# Nanobody mutations against a NIPSNAP domain-containing protein

The target is a NIPSNAP domain-containing protein from Pseudomonadota.

Target sequence: MIVEMRTYSLTPGSVSKWLRLYEEKGFPVHKEILGNLIGYFHTEIGDVNEVIHMWGYESFEDRQQRRAQLAKHADWQAFLADALPILQTQQIKILSCATFSPIR

Starting nanobody, numbered sequentially: QVQLVESVGGLVQPGDSLRLSCAASGPNFDLQSFAWFRQVPGKEREFVSHINHRGKAFYADSVEGRFTISRDSAKRTVYLQMNTLAPEDTAAYYCAAVDPMSLTRVGLEDVDSWGQGTLVTVSS

The predicted pose of the binder on its target:
Amino acid sequence: MIVEMRTYSLTPGSVSKWLRLYEEKGFPVHKEILGNLIGYFHTEIGDVNEVIHMWGYESFEDRQQRRAQLAKHADWQAFLADALPILQTQQIKILSCATFSPIR
Amino acid sequence: QVQLVESVGGLVQPGDSLRLSCAASGPNFDLQSFAWFRQVPGKEREFVSHINHRGKAFYADSVEGRFTISRDSAKRTVYLQMNTLAPEDTAAYYCAAVDPMSLTRVGLEDVDSWGQGTLVTVSS
């Protein structure tokens, strides 16, 4: 299993707005298509205008196929129209699991 | 799904300029981000330039200052102006629709769809 970690920096003070928008309009289609949400977090101490979320995939090919399906989905595009104005930066890391990790 | 059609490339001399265009069909052109990649036979596709949905442009170090990416919402078209061409710029050039959430860095992992590619040859 590979893990994609996404870190979004948001407009200051917008984390609660982002989480409500995502839960209502983004999460249902995102979860249905990607399938394996590991966790969805926001920073409590540190860079407090951030959300961090992680998704598991069987392979890079599985990720590519699922993300291609997501990109063309009408509900996802509608979410993006509302979400993109709030987004300041995105960083991604593709991770391999250590053999001792409980998530592998 | 976004369909992408590149203009015809060409054979040019070192120091020449060439402008590529990419017609993008499909909904929501203004929410879409676009990139140009290029490929020399036997090598992997390499990033050339990216223009995000906010109109901000990014360039590979090898082309910065020589190439300019732009977009025209009325014509639903993306352009790559290539100035001061050198033999090292000889490649197949691909227009790509990329993940709008990728505001700055763009790699192969961010590409949603590809054009068919167009050959640019700079004589040596």

All structures and binding outcomes here are computational predictions, and none has been measured.

## His53 to Leu and Pro100 to Ile

Predicted binding is sharply reduced, so the starting design remains the template. His53 in CDR2 and Pro100 in CDR3 both rest against target Leu84, and the mutant cannot be placed reliably. Losing proline's rigidity may unsettle CDR3, but either mutation could be responsible.

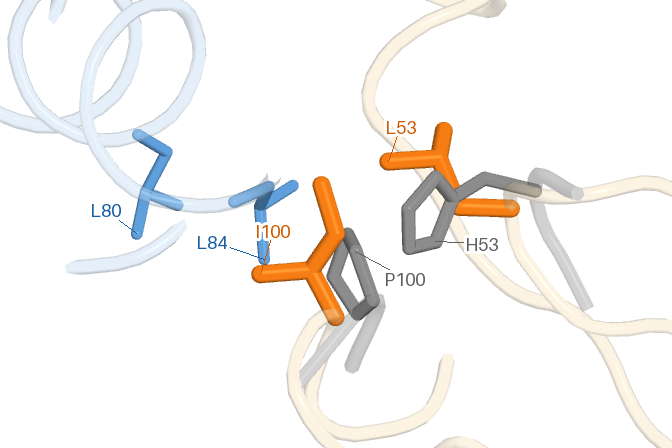
His53 to Leu and Pro100 to Ile near target Leu80 and Leu84, with old side chains gray, new ones orange and target residues blue. Throughout, dashed lines are the polar contacts of just the one model drawn; the text follows the consensus of the predictions, so the two can differ.

## Asp99 to Tyr

This mutant underperforms badly in silico and is dropped. Asp99 in CDR3 forms salt bridges with target Arg6 and Arg67. A bulky, neutral tyrosine cannot replace that charge pairing, which probably explains why no dependable complex emerges.

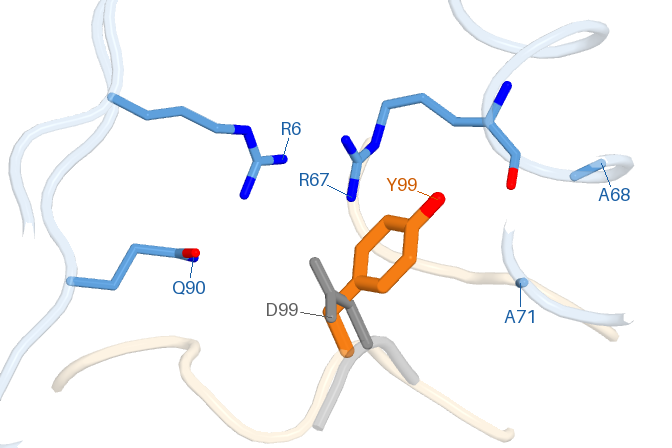
Asp99 to Tyr, overlaid on the template's pose near target Arg6 and Arg67.

## Leu31 to Ser

The modelled interface deteriorates severely, and the template keeps leucine. Leu31 in CDR1 lies against Ala81 on a target helix, whereas the serine mutant has no well-defined binding mode. A small polar group presumably covers this nonpolar surface poorly.

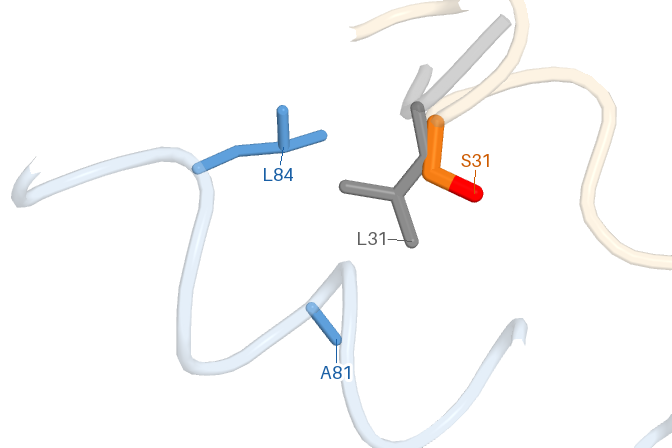
Leu31 to Ser beside target Ala81 and Leu84.

## Ser102 to Asp

Predicted binding is greatly reduced, so serine stays. Ser102 in CDR3 hydrogen bonds to Gln90 on a target strand, and with aspartate the docking becomes uncertain. The cost may come from partly burying a negative charge.

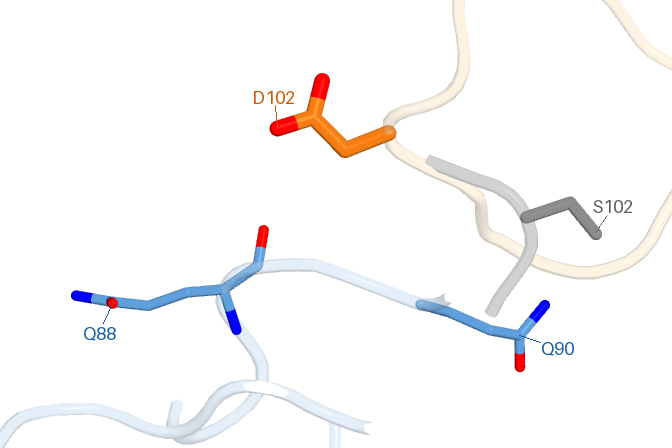
Ser102 to Asp, overlaid on the template's pose beside target Gln88 and Gln90.

## Asn28 to Ser and Asp110 to Gly

The pair underperforms in silico and is not kept. In CDR1, Ser28 sits against target Gln77 and hydrogen bonds to it, where Asn28 only grazes it. In CDR3, glycine gives up Asp110's faint contact with target Ile92. These contacts do not explain the decline, though glycine might loosen the loop.

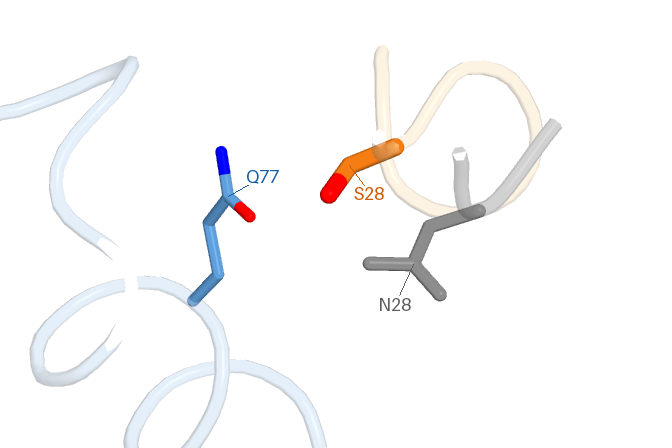
Asn28 to Ser beside target Gln77.

## Met101 to His

With histidine, the modelled interface deteriorates drastically, and the template is unchanged. Met101 in CDR3 occupies a hydrophobic pocket formed by target Tyr8, Leu80, Leu84 and Leu87. The mutant finds no reliable fit, plausibly because histidine's polar ring is costly to bury there.

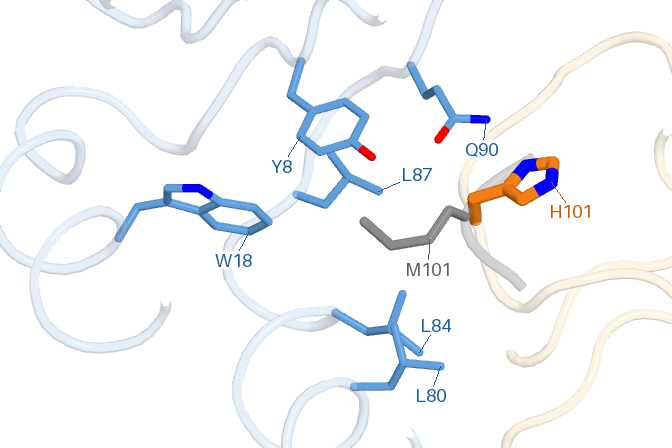
Met101 to His, overlaid on the template's pose among target Tyr8, Leu80, Leu84 and Leu87.

## Met101 to Phe

Predicted binding is improved, and this mutant becomes the template. Phe101 keeps methionine's contacts and also reaches target Trp18 and Gln90. A broad, nonpolar ring seems to fill the pocket more completely, without histidine's polar nitrogens.

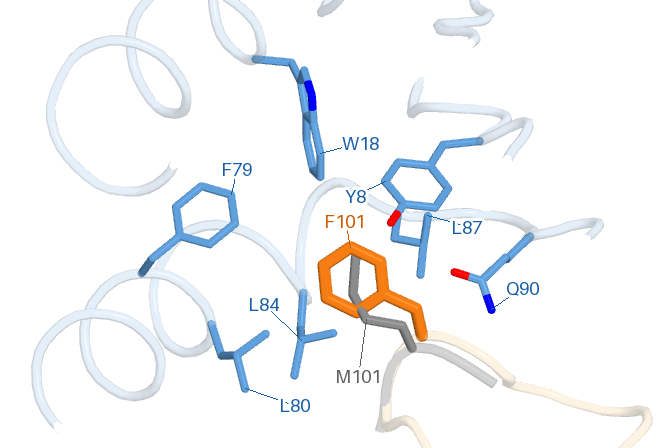
Met101 to Phe among target Tyr8, Trp18, Leu80, Leu84, Leu87 and Gln90.

## Leu31 to Phe

This mutant underperforms the new template in silico, so leucine is retained. The ring preserves the contact with target Ala81 and extends to Leu84. Touching more of the helix is not enough here, and the contacts leave the loss unexplained.

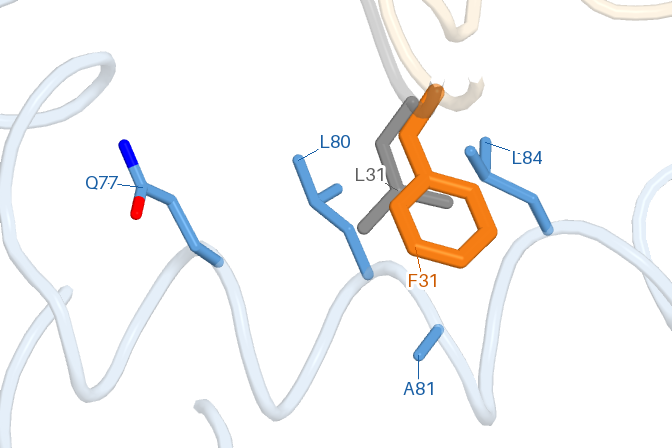
Leu31 to Phe beside target Ala81 and Leu84.

## Asn28 to Asp and Phe101 to Tyr

Together these reduce predicted binding steeply, and both are discarded. In the template, Asn28 brushes target Gln77 and Phe101 fills the pocket, but the mutant yields no trustworthy complex. Tyrosine's hydroxyl may be unwelcome among the target's leucines, although the new charge at position 28 could also contribute.

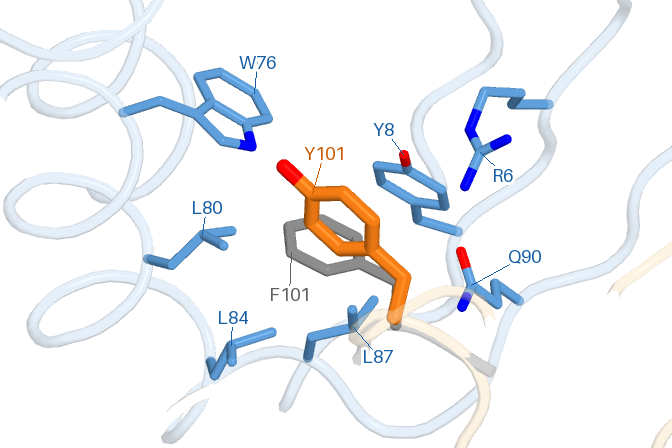
Phe101 to Tyr near target Tyr8, Trp76, Leu80, Leu84 and Leu87.

## Ser102 to Ile

The modelled interface improves, and Ile102 joins the template. Serine's hydrogen bond to target Gln90 gives way to a nonpolar contact with target Ile92, while the backbone of binder Leu103 now bonds to Gln90. Gln90 thus still has a partner, and position 102 appears to prefer a hydrophobic group to a polar or charged one.

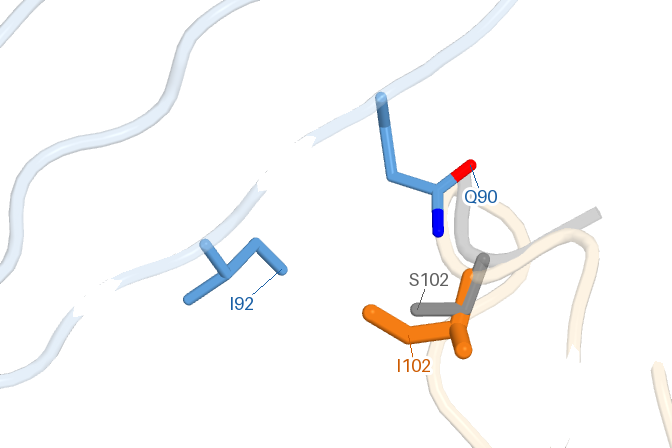
Ser102 to Ile beside target Gln90 and Ile92.

## Asp99 to Asn and Leu103 to Val

This combination underperforms by a wide margin in silico and is set aside. Asparagine removes the charge that pairs with target Arg6 and Arg67, and valine shortens the CDR3 side chain that meets target Leu87. The mutant's placement is unresolved, and either change could account for that.

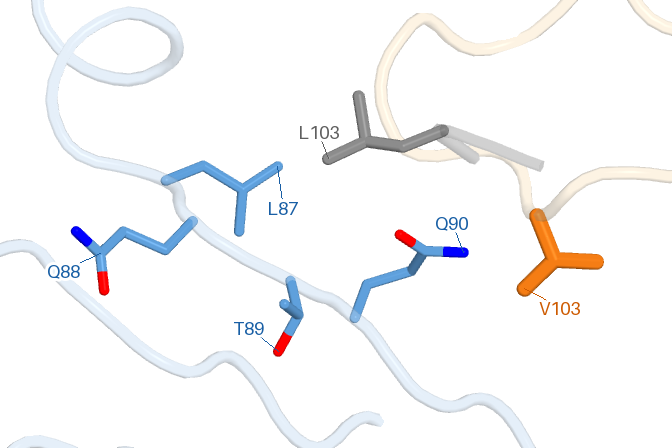
Leu103 to Val, overlaid on the template's pose near target Leu87, Gln88, Thr89 and Gln90.

## Pro27 to Leu

Leucine outperforms proline in silico and is carried forward. Both make only glancing contact with target Gln77, but the backbone of neighboring binder Asn28 gains a hydrogen bond to that residue. The benefit is probably indirect, with the removal of proline letting CDR1 settle differently.

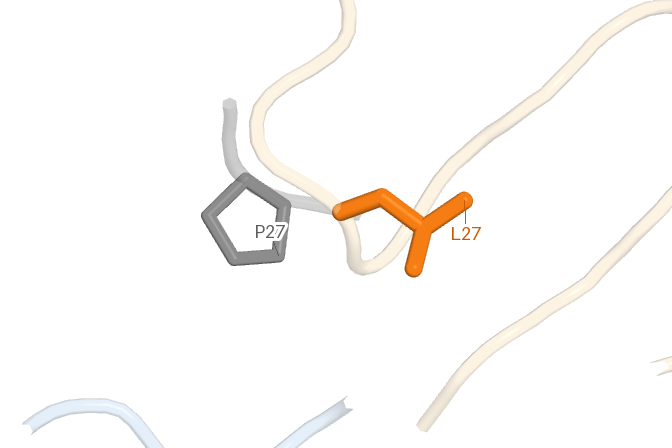
Pro27 to Leu, with the previous binder overlaid on the new pose and no target residue close enough to draw.

## Leu103 to Ser

Predicted binding is heavily reduced, and the template keeps Leu103. Serine loses both the contact with target Leu87 and the backbone hydrogen bond to Gln90, merely skimming Gln88, Thr89 and Gln90. Arg54 in the binder's CDR2 also loses its hydrogen bonds to the backbone of target Leu84 and Leu87, suggesting that Leu103 steadies more than its own loop.

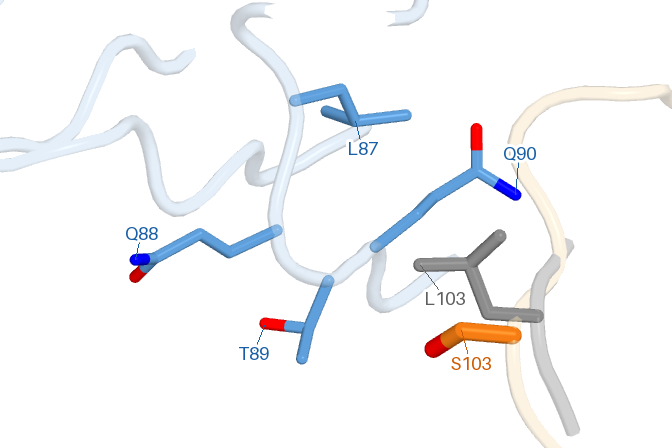
Leu103 to Ser near target Leu87, Gln88, Thr89 and Gln90.

## Phe101 to Leu

The modelled interface deteriorates, so phenylalanine stays. Leu101 still meets target Leu80, Leu84 and Leu87, but misses Tyr8, Trp18 and Trp76, which the ring touches in the current template. Binder Leu31 also loses contact with target Leu80. Leucine seems suitably nonpolar but too short to reach the aromatic lining.

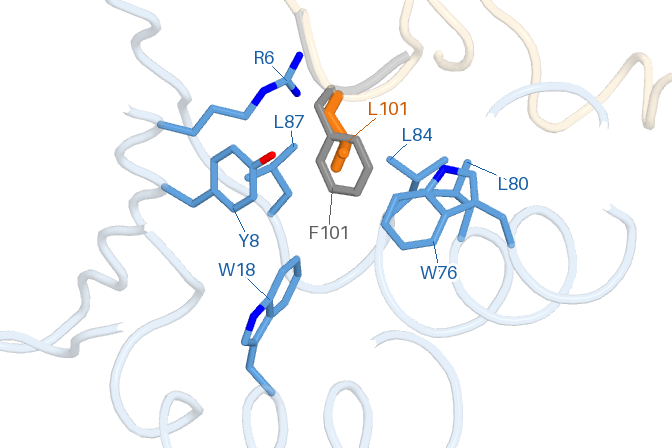
Phe101 to Leu among target Tyr8, Trp18, Trp76, Leu80, Leu84 and Leu87.

## Phe101 to Ala

Alanine underperforms dramatically in silico and is not adopted. Of the ring's contacts only target Tyr8 remains, and binder Leu31 and Pro100 both lose touch with target Leu80. The larger penalty than with leucine fits a pocket that needs filling.

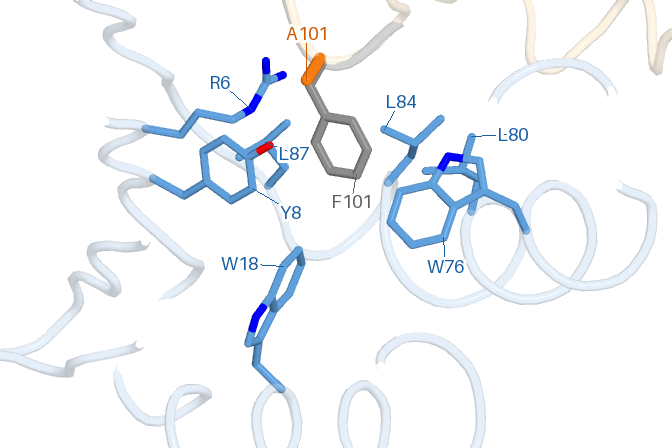
Phe101 to Ala among target Tyr8, Trp18, Trp76, Leu80, Leu84 and Leu87.

## Leu103 to His

A large reduction in predicted binding leaves the template as it is. Leu103 leans on target Leu87 and bonds through its backbone to Gln90, while the histidine mutant settles into no clear position. Taken with the serine result, this suggests that bulk cannot substitute for nonpolar character here.

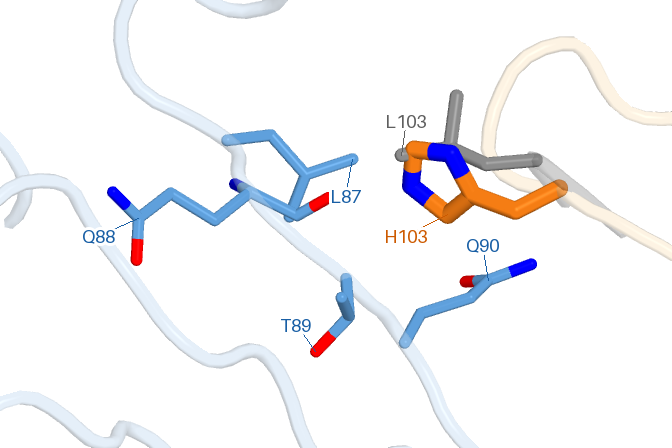
Leu103 to His near target Leu87, Gln88, Thr89 and Gln90.

## Leu31 to Tyr and Thr104 to Asn

The double mutant outperforms the template in silico and replaces it. Tyr31 keeps leucine's current contacts with target Leu80, Ala81 and Leu84 and adds Pro85. In CDR3, Asn104 hydrogen bonds to target Gln90, which threonine scarcely reaches, and binder Asn28 gains a bond to the backbone of target Gln77. Neither mutation can be credited alone, especially as phenylalanine at position 31 lowers predicted binding in an earlier template.

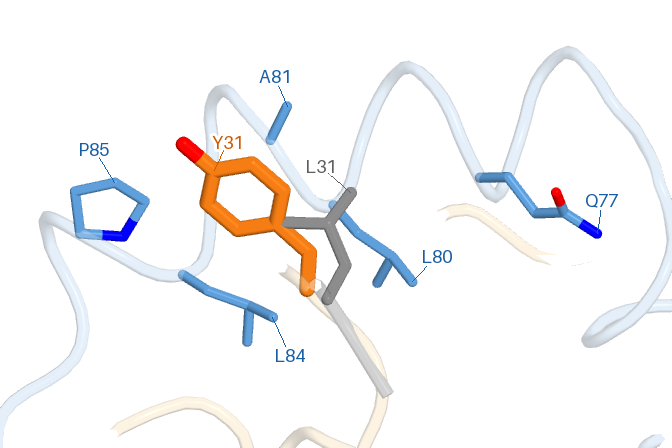
Leu31 to Tyr beside target Leu80, Ala81, Leu84 and Pro85.

## The resulting design

The best design carries Pro27 to Leu, Leu31 to Tyr, Met101 to Phe, Ser102 to Ile and Thr104 to Asn. It far outperforms the starting nanobody in silico, with a confidently modelled interface.

Final sequence: QVQLVESVGGLVQPGDSLRLSCAASGLNFDYQSFAWFRQVPGKEREFVSHINHRGKAFYADSVEGRFTISRDSAKRTVYLQMNTLAPEDTAAYYCAAVDPFILNRVGLEDVDSWGQGTLVTVSS

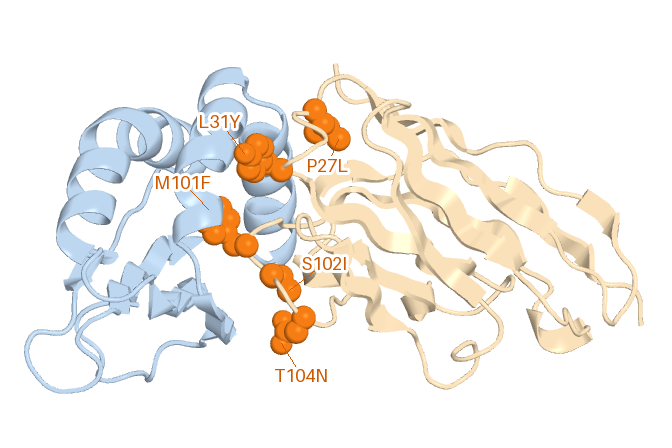
The whole final complex, with the target pale blue, the binder pale orange and side chains that differ from the start as orange spheres.

## What the predictions favor

CDR3 carries the core of the interface. The predictions favor a large, nonpolar aromatic at binder position 101, filling the pocket lined by target Tyr8, Trp76, Leu80, Leu84 and Leu87. Around it they favor Asp99 opposite target Arg6 and Arg67, Ile102 against target Ile92, and Leu103 against target Leu87. Target Gln90 finds hydrogen-bond partners in the Leu103 backbone and in Asn104.

Along the target's helical surface, the favored design has nonpolar bulk at binder position 31 and leucine replacing proline at 27, with Asn28 bonding to target Gln77. It retains His53 and Pro100 against target Leu84, and Arg54 bonded to the target backbone, though none of those three is varied alone. Tyr31 and Asn104 are supported only as a pair.

For predicted binding, avoid losing the charge at binder position 99, putting smaller or polar side chains at 101 or 103, and placing aspartate at 102 or serine at 31.